The target is SdhE from Rhodobacterales, an assembly factor that helps attach FAD to succinate dehydrogenase. Its site is a mostly helical surface that includes the C-terminal end of the chain, and the binder is a 117-residue nanobody.

Target sequence: MHDEMRLRRLHMRAIRRGIKEMDLLLGHFAAARLSSLSPAELDGFETLLAENDHDIHAWATGAQAVPDAYAELMAQLLAHADGVKGSWV

Starting nanobody: QVQLVESGGGLVQAGDSLRLSCAASGRLDSIILLGWFRQAPGKERERVASIWTLTDYTDYADSVKGRFTISRDNAKRTLYLQMNTLKPEDTAVYYCAARDKNLRDYWGQGTQVTVSS

This is the structural model for those sequences.
């Protein structure tokens, strides 16, 4: 079981970046999935949040290759985000 | 599975305030995002304000920032939109909306807000 305070802090870090693309990519995933992640997956998400937005965006759009450490996590993020853009624009 | 019912719309004059309510029922435990949208005649539906259910973090369309406030009362399962300093361009049908963790969207039938000059 994950600490609810940790999940709230991680979600806030995901959505406070001030960039709509990052809110769509990270914020929806965090709200829906963080509570079901394993401890290792949650630590990985926290590590990803420490990366700068330029790099995360470049990985998400394919402008740069996704680091191996983030490959599975980015795939999950992108699959989740795929349905977000059209409904709440 | 989720039902949303708006109320509080009406005819007001420019400069007036109005408060919309949205009663939510059904399976609310998987809802991650709540919001208000509006659609003026001949225009596309647009997001007005949204609130994340986990954190209560809010976001607003630029056209309403500083004038509108989204809020909610979890005990009453009610979402609110306080609309201050109303302008004729705020005239629209206002819709309550919810998004669940699987990105399924639920909509109310809307409430008319008309702002006369």
């Amino acid at each position: 079981m994950h600490d609810e305070m940790r999940l709230r802090r991680l979600h806030m870090r995901a959505i406070r970046r001030g960039i709509k693309e990052m809110d769509l990519l990270l914020g929806h995933f965090a709200a829906a999935r963080l509570s079901s992640l394993s401890p290792a997956e949650l630590d990985g998400f926290e590590t990803l949040l420490a990366e700068n937005d330029h790099d995360i965006h470049a990985w998400a759009t394919g402008a740069q290759a996704v680091p191996d450490a983030y490959a599975e996590l980015m795939a999950q993020l992108l699959a989740h985000a795929d349905g977000v853009k059209g409904s709440w624009v | 599975q989720v039902q949303l019912v708006e109320s509080g719309g009406g005819l007001v004059q420019a400069g007036d305030s109005l408060r919309l309510s949205c009663a939510a029922s059904g399976r609310l435990d998987s809802i991650i995002l709540l919001g208000w949208f509006r659609q003026a005649p001949g225009k596309e539906r647009e997001r007005v304000a949204s609130i994340w259910t986990l954190t209560d973090y809010t976001d607003y369309a630029d056209s309403v920032k500083g004038r509108f406030t989204i809020s909610r009362d979890n005990a009453k399962r009610t979402l609110y939109l306080q609309m201050n300093t109303l302008k004729p361009e705020d005239t629209a049908v206002y819709y309550c909306a919810a998004r669940d963790k699987n990105l399924r969207d639920y909509w109310g039938q809307g409430t008319q807000v008309t702002v006369s000059s």

Residues are numbered sequentially along each chain, not by an antibody scheme. All structures and changes in binding are computed rather than measured.

At the start, CDR2 lies across the target's Arg8, His11, Met12 and Ile15, while CDR1, CDR3 and neighbouring nanobody residues surround the target's Trp88. Each trial makes substitutions in the parent, the best nanobody so far.

Trial 1 is Leu33Tyr + Thr55Met. Leu33 in CDR1 rests against the target's Trp88, and Thr55 in CDR2 against its Arg8, His11 and Met12. The variant is predicted to bind far more loosely than the parent and is dropped. It has no reliably modelled position on the target. Both side chains grow, so crowding is plausible at either site.

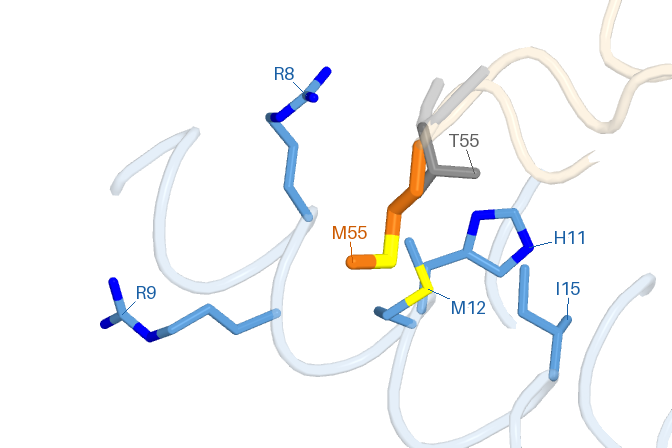
Thr55Met laid onto the parent's pose, with the old side chain gray, the new one orange, and target residues Arg8, His11, Met12 and Ile15 blue. In every panel, a dashed line is a polar contact in that particular model; a bond that most other predictions lack is treated as absent in the text.

Trial 2, Tyr57Phe + Leu103His, alters a CDR2 ring touching the target's Met12, Ile15 and Arg16 and a CDR3 leucine touching its His80, Gly83 and Val84. Predicted binding deteriorates versus the parent, which stays. The complex is too uncertain to show whether the missing hydroxyl or the new imidazole is responsible.

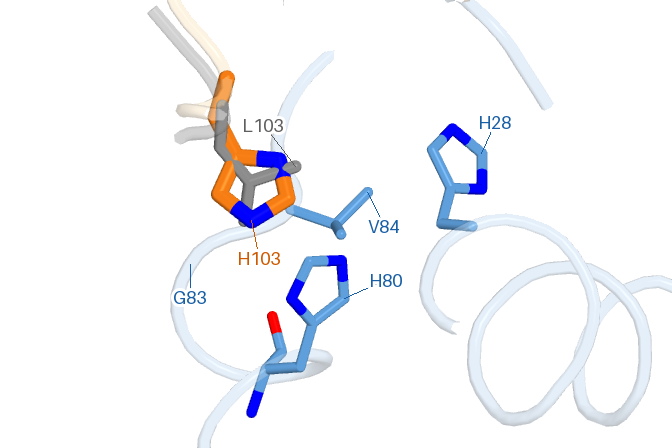
Leu103His with target residues His28, His80, Gly83 and Val84.

Trial 3 makes Ala98Leu + Lys101Met in CDR3, where Ala98 grazes the target's Trp88 and Lys101 leans on its Ala32. Engineered into the parent, the pair is expected to loosen binding greatly and is set aside. No dependable contacts emerge. Added bulk at 98 or the lost charge at 101 could each contribute.

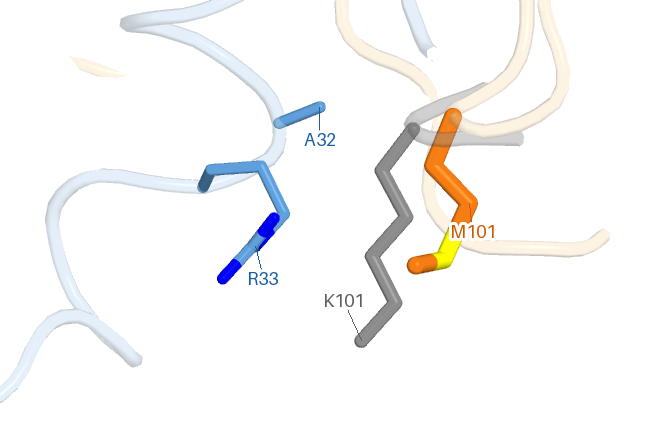
Lys101Met beside target residues Ala32 and Arg33.

Trial 4, Leu34Val + Ala97Leu, centres on the target's Trp88, which Ala97 contacts directly and Leu34 only marginally. The prediction is much looser binding, and the parent is retained. The variant's placement is unresolved. Leucine may overfill the space beside the indole ring, although this pair cannot separate that from an effect of valine.

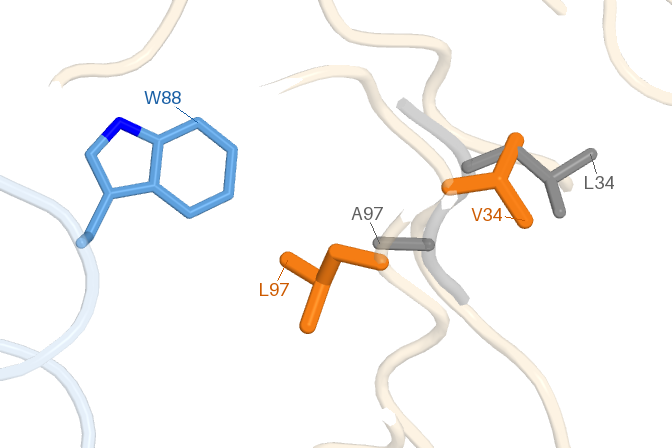
Leu34Val and Ala97Leu near the target's Trp88.

Trial 5 combines Arg99Gln + Leu103His in CDR3. Arg99 hydrogen-bonds to the target's His28 and lies against its Trp88, while Leu103 meets its His80, Gly83 and Val84. Computed binding improves, and the variant becomes the parent. Gln99 keeps the arginine's contacts without its charge. His103 keeps those of the leucine and adds a hydrogen bond to the backbone of target His80. That bond may help, but neither substitution is tested alone. Since His103 is acceptable here, suspicion in trial 2 shifts toward Tyr57Phe.

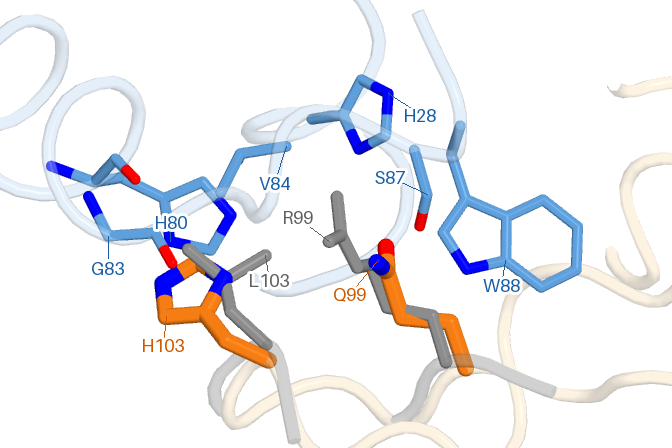
Arg99Gln and Leu103His among target residues His28, His80, Gly83, Val84 and Trp88.

Trial 6, Leu54Tyr + Thr55Asn, changes adjacent CDR2 residues. Leu54 sits against the target's Leu7, Arg8 and His11, with a backbone hydrogen bond to Arg8, and Thr55 touches its Arg8, His11 and Met12. In the parent, these substitutions are predicted to weaken binding sharply, and neither is kept. No clear binding mode results. A rigid ring at 54 or an amide at 55 may fit poorly so close to the helix.

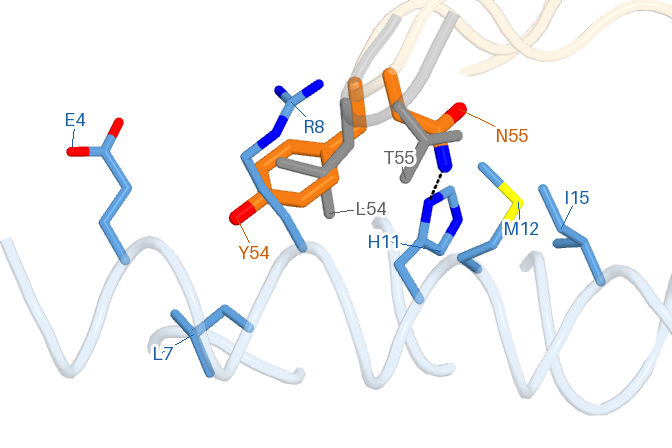
Leu54Tyr and Thr55Asn with target residues Leu7, Arg8, His11 and Met12.

Trial 7 is Lys101Phe alone. In this parent, the lysine contacts the target's Ala32 and makes a backbone hydrogen bond to its Arg33. The variant is modelled as far looser than the parent and is discarded. Its contacts cannot be assigned, but the loss belongs to this substitution, suggesting that a bulky nonpolar ring suits the position less than a flexible, polar-tipped chain.

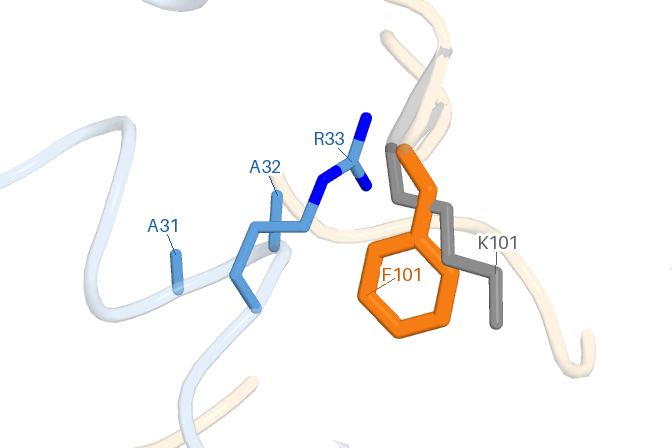
Lys101Phe laid onto the parent's pose, by target residues Ala31, Ala32 and Arg33.

Trial 8, Leu54Thr + Asp105Trp, replaces the leucine lying on the target's Leu7, Arg8 and His11 and the CDR3 aspartate that hydrogen-bonds to its Trp88. Predicted binding deteriorates steeply, so the parent stands. The model settles on no trustworthy arrangement. Threonine offers less nonpolar surface and tryptophan removes a hydrogen-bond acceptor, and either might account for the decline.

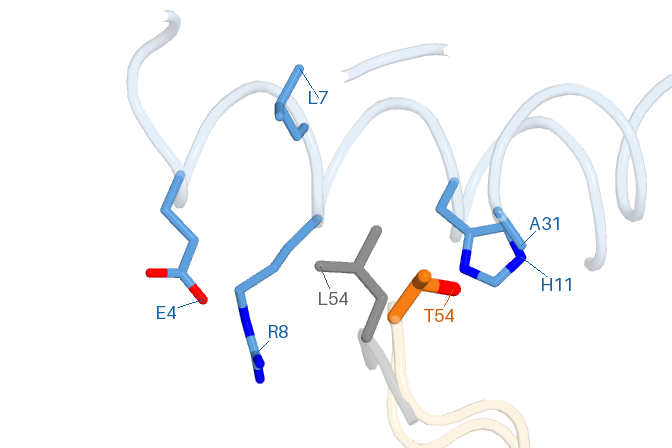
Leu54Thr laid onto the parent's pose, with target residues Leu7, Arg8 and His11.

Trial 9, Thr55Ser, removes a methyl group from the residue facing the target's Arg8, His11 and Met12. Introduced into the parent, it is predicted to tighten binding and is carried forward. Ser55 still touches target His11 and Met12, and now makes a hydrogen bond to His11 and a backbone hydrogen bond to Arg8. Elsewhere, salt bridges form between binder Asp56 and target Arg8 and between binder Asp105 and target Lys85, while binder Gln99 loses its bond to target His28. The unbranched side chain probably lets the loop settle against the helix with its hydroxyl better aimed.

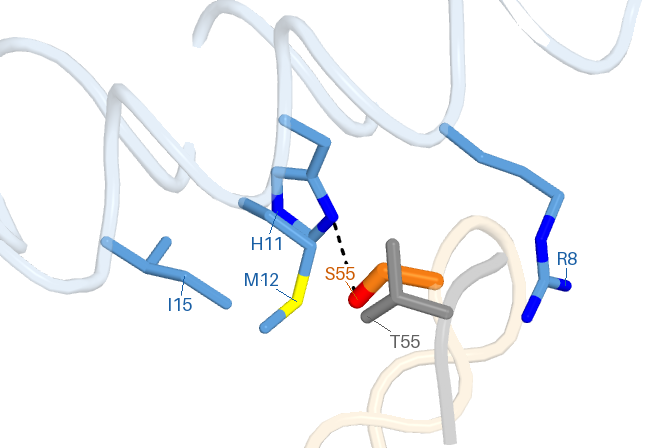
Thr55Ser with target residues Arg8, His11, Met12 and Ile15.

Trial 10 tests Ala97Leu by itself, enlarging a side chain that abuts the target's Trp88. The variant is expected to bind much more loosely than the parent and is not kept. Leu97 still reaches that tryptophan, but binder Asp105 loses its hydrogen bond to it, along with its contact and salt bridge with target Lys85. The extra bulk likely shifts the target's C-terminal segment relative to CDR3, which could also explain trial 4.

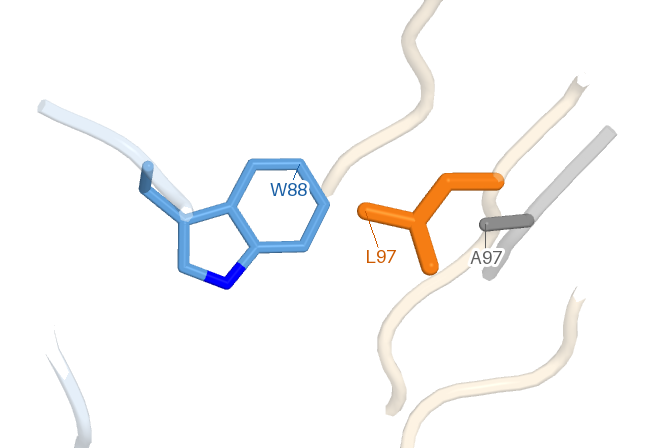
Ala97Leu beside the target's Trp88.

Trial 11 is Trp52Ser + Ala98Met. Trp52 in CDR2 spans the target's His11, Ile15, His28 and Ala31, whereas Ala98 only brushes its Trp88. Computed binding falls far below that of the parent, which remains. The variant cannot be placed with confidence. Serine is probably too small to cover the indole's patch, though methionine at 98 may also contribute.

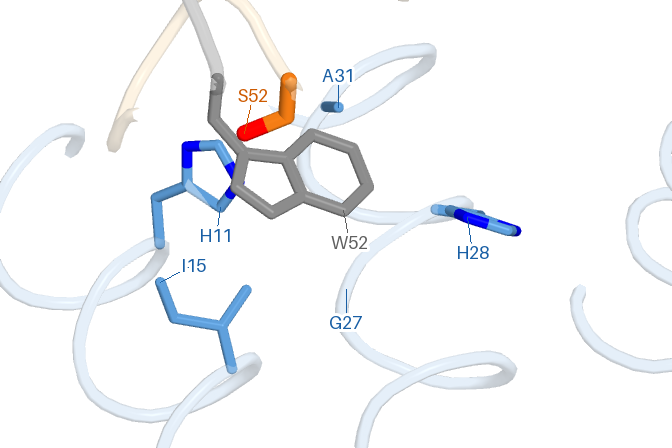
Trp52Ser with target residues His11, Ile15, Gly27, His28 and Ala31.

Trial 12, Trp52Phe + Lys101Asn, changes the same tryptophan together with the lysine next to the target's Ala32. Built into the parent, the pair strengthens predicted binding, and both are adopted. Phe52 covers target His11, Ile15, His28 and Ala31 as before. Asn101 keeps the contact with target Ala32 and gains a backbone hydrogen bond to its Arg33. Binder Asp105 now also presses against target Trp88, while binder Leu54 loses its backbone bond to target Arg8. A smaller aromatic ring seems sufficient at 52, and a short polar residue suitable at 101, but their contributions are not separated.

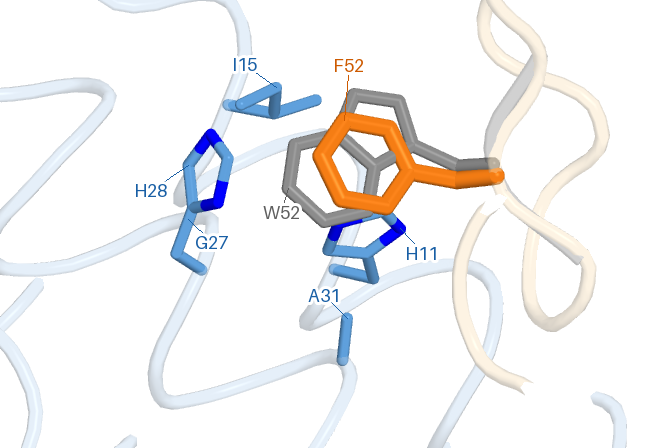
Trp52Phe with target residues His11, Ile15, Gly27, His28 and Ala31.

Trial 13, Asn102Ile, concerns a CDR3 residue in only faint contact with the target's Arg33. The variant is predicted to be looser than the parent and is dropped. Ile102 makes no persistent contact with the target, and its neighbour Asn101 loses the backbone bond to target Arg33. Asparagine readily adopts turn conformations that β-branched isoleucine disfavors, so the effect may act through loop shape.

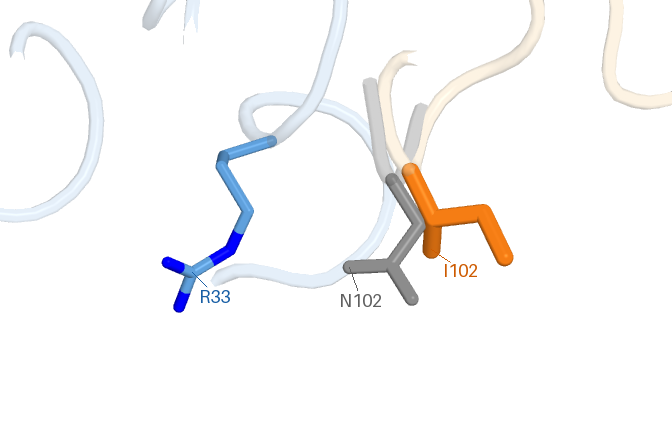
Asn102Ile near the target's Arg33.

Trial 14 makes Leu34Pro + Ser55Thr. Leu34 scarcely reaches the target's Trp88, while Ser55 hydrogen-bonds to its Arg8 and His11 and touches its Met12. Modelled binding deteriorates greatly, leaving the parent in place. No credible complex emerges. Threonine reverses the favorable change of trial 9, and proline, lacking a backbone NH, may also disturb the nanobody's fold.

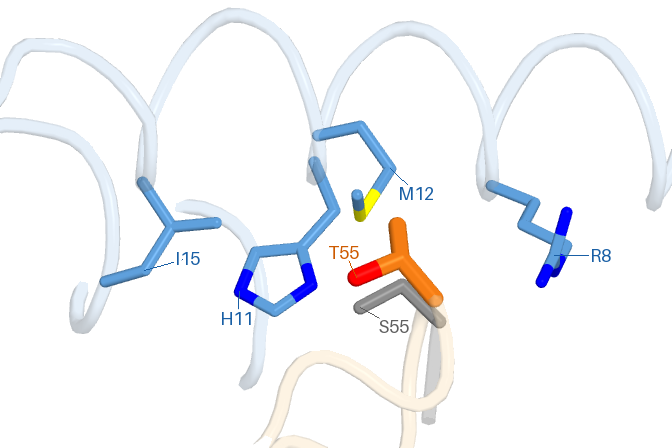
Ser55Thr laid onto the parent's pose, with target residues Arg8, His11, Met12 and Ile15.

Trial 15, Leu34Val + Ser55Val, revisits the leucine at the fringe of target Trp88 and the serine bonded to target Arg8 and His11. Placed in the parent, the valines are expected to loosen binding severely and are rejected. The interface is left undefined. Valine at 55 restores branching and removes the hydroxyl, a plausible cause, but Leu34Val also features in trial 4 and cannot be cleared.

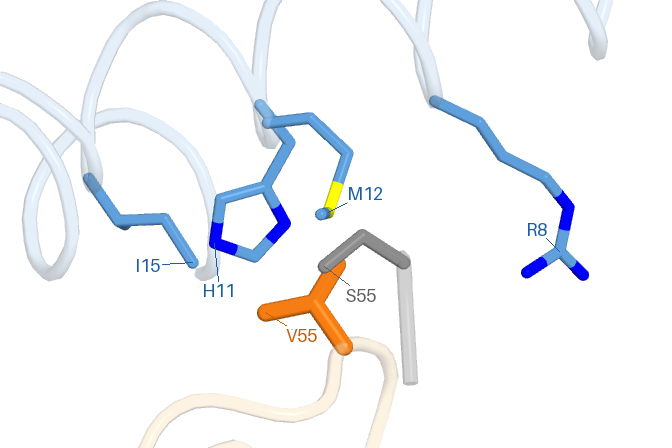
Ser55Val with target residues Arg8, His11, Met12 and Ile15.

Trial 16 is Leu33Ser + Ala98Tyr. Leu33 lies against the target's Trp88, which Ala98 hardly contacts. The prediction is far looser binding than the parent's, and neither substitution is kept. With no reliable geometry, the cause is open: serine may strip nonpolar cover from the indole, or tyrosine may crowd the base of CDR3.

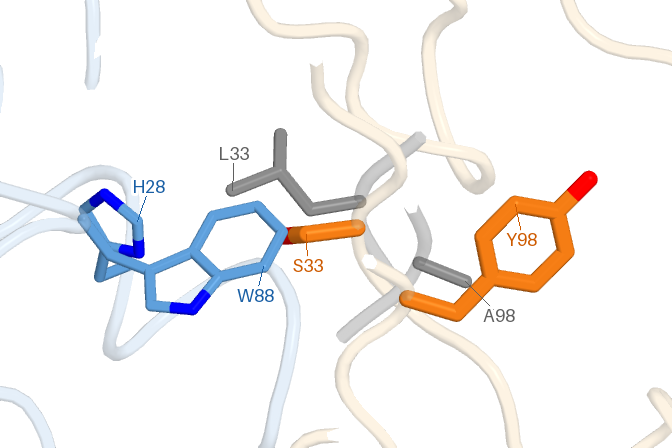
Leu33Ser and Ala98Tyr with target residues His28 and Trp88.

Trial 17 combines Phe52Tyr + Asp105Tyr. Phe52 covers the target's His11, Ile15, His28 and Ala31, and Asp105 holds its Lys85 by a salt bridge and its Trp88 by a hydrogen bond. Predicted binding worsens greatly versus the parent, which is retained. Tyr52 hydrogen-bonds to target His28, but Tyr105 merely rests on target Trp88, without the aspartate's polar links. Binder Phe37 and Gln99 lose contact with target Ser87 and Trp88, respectively, and binder His103 loses a backbone bond to target Lys85. These losses cluster at the target's C-terminus, which points toward Asp105Tyr without isolating it.

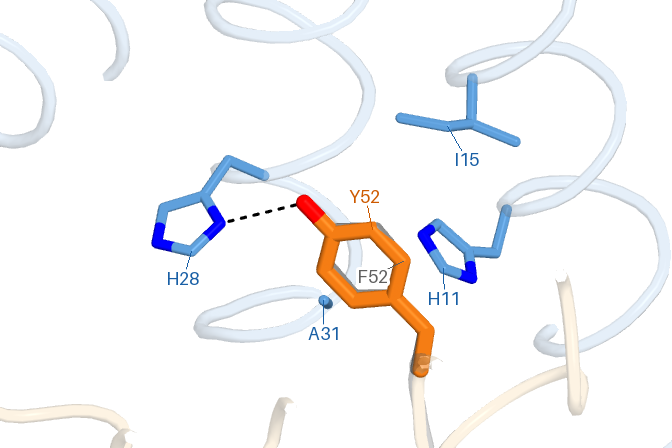
Phe52Tyr with target residues His11, Ile15, His28 and Ala31.

Trial 18, Phe52Trp + Gln99Leu, changes the ring over the target's His11, Ile15, His28 and Ala31 and the glutamine alongside its Trp88. Engineered into the parent, the pair is predicted to tighten binding and is carried forward. Trp52 and Leu99 keep their predecessors' partners. Framework Trp107 gains contact with target Ser87, while binder Arg47 and Ser50 leave target Trp88 and binder Ser55 loses its backbone bond to target Arg8. Because Gln99 no longer bonds to target His28 in the parent, a nonpolar leucine may better suit the neighbouring indole, although the restored tryptophan could contribute too.

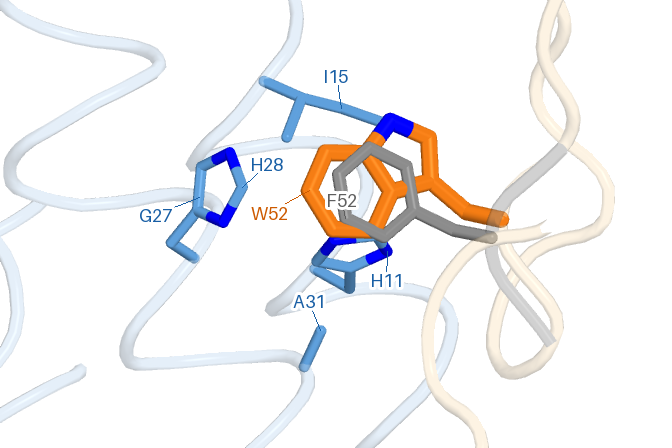
Phe52Trp with target residues His11, Ile15, Gly27, His28 and Ala31.

The trial 18 variant is the best design overall. It differs from the start by Thr55Ser + Arg99Leu + Lys101Asn + Leu103His and is predicted to bind far better, with a confidently modelled interface.

Final nanobody: QVQLVESGGGLVQAGDSLRLSCAASGRLDSIILLGWFRQAPGKERERVASIWTLSDYTDYADSVKGRFTISRDNAKRTLYLQMNTLKPEDTAVYYCAALDNNHRDYWGQGTQVTVSS

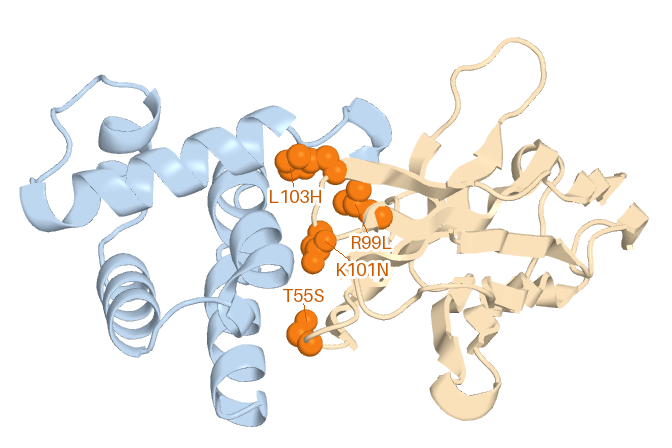
The final complex, with the target pale blue, the binder pale orange and the side chains that differ from the start as orange spheres.

The predictions favor a binder that surrounds the target's Trp88 with closely fitting nonpolar side chains, here Leu33, Phe37, Ala97 and Leu99, with position 97 kept small. Polar residues secure the edges: binder Asp105 pairs with target Lys85 and Trp88, His103 bonds to the backbone of target His80, and Asn101 lies by target Ala32 and Arg33.

In CDR2, they favor tryptophan or phenylalanine at 52, over the target's His11, Ile15, His28 and Ala31, and a small hydroxyl-bearing serine at 55 beside its His11. Binder Leu54 and Tyr57 cover the adjoining surface, and Asp56 complements the charge of target Arg8.

The clearest things to avoid, each isolated by a single substitution, are leucine at 97, phenylalanine at 101, isoleucine at 102 and threonine in place of serine at 55. On the weaker evidence of paired substitutions, the predictions also disfavor enlarging the binder's Ala98, removing its ring at 52, or replacing its Leu33, Leu34, Leu54, Tyr57 or Asp105.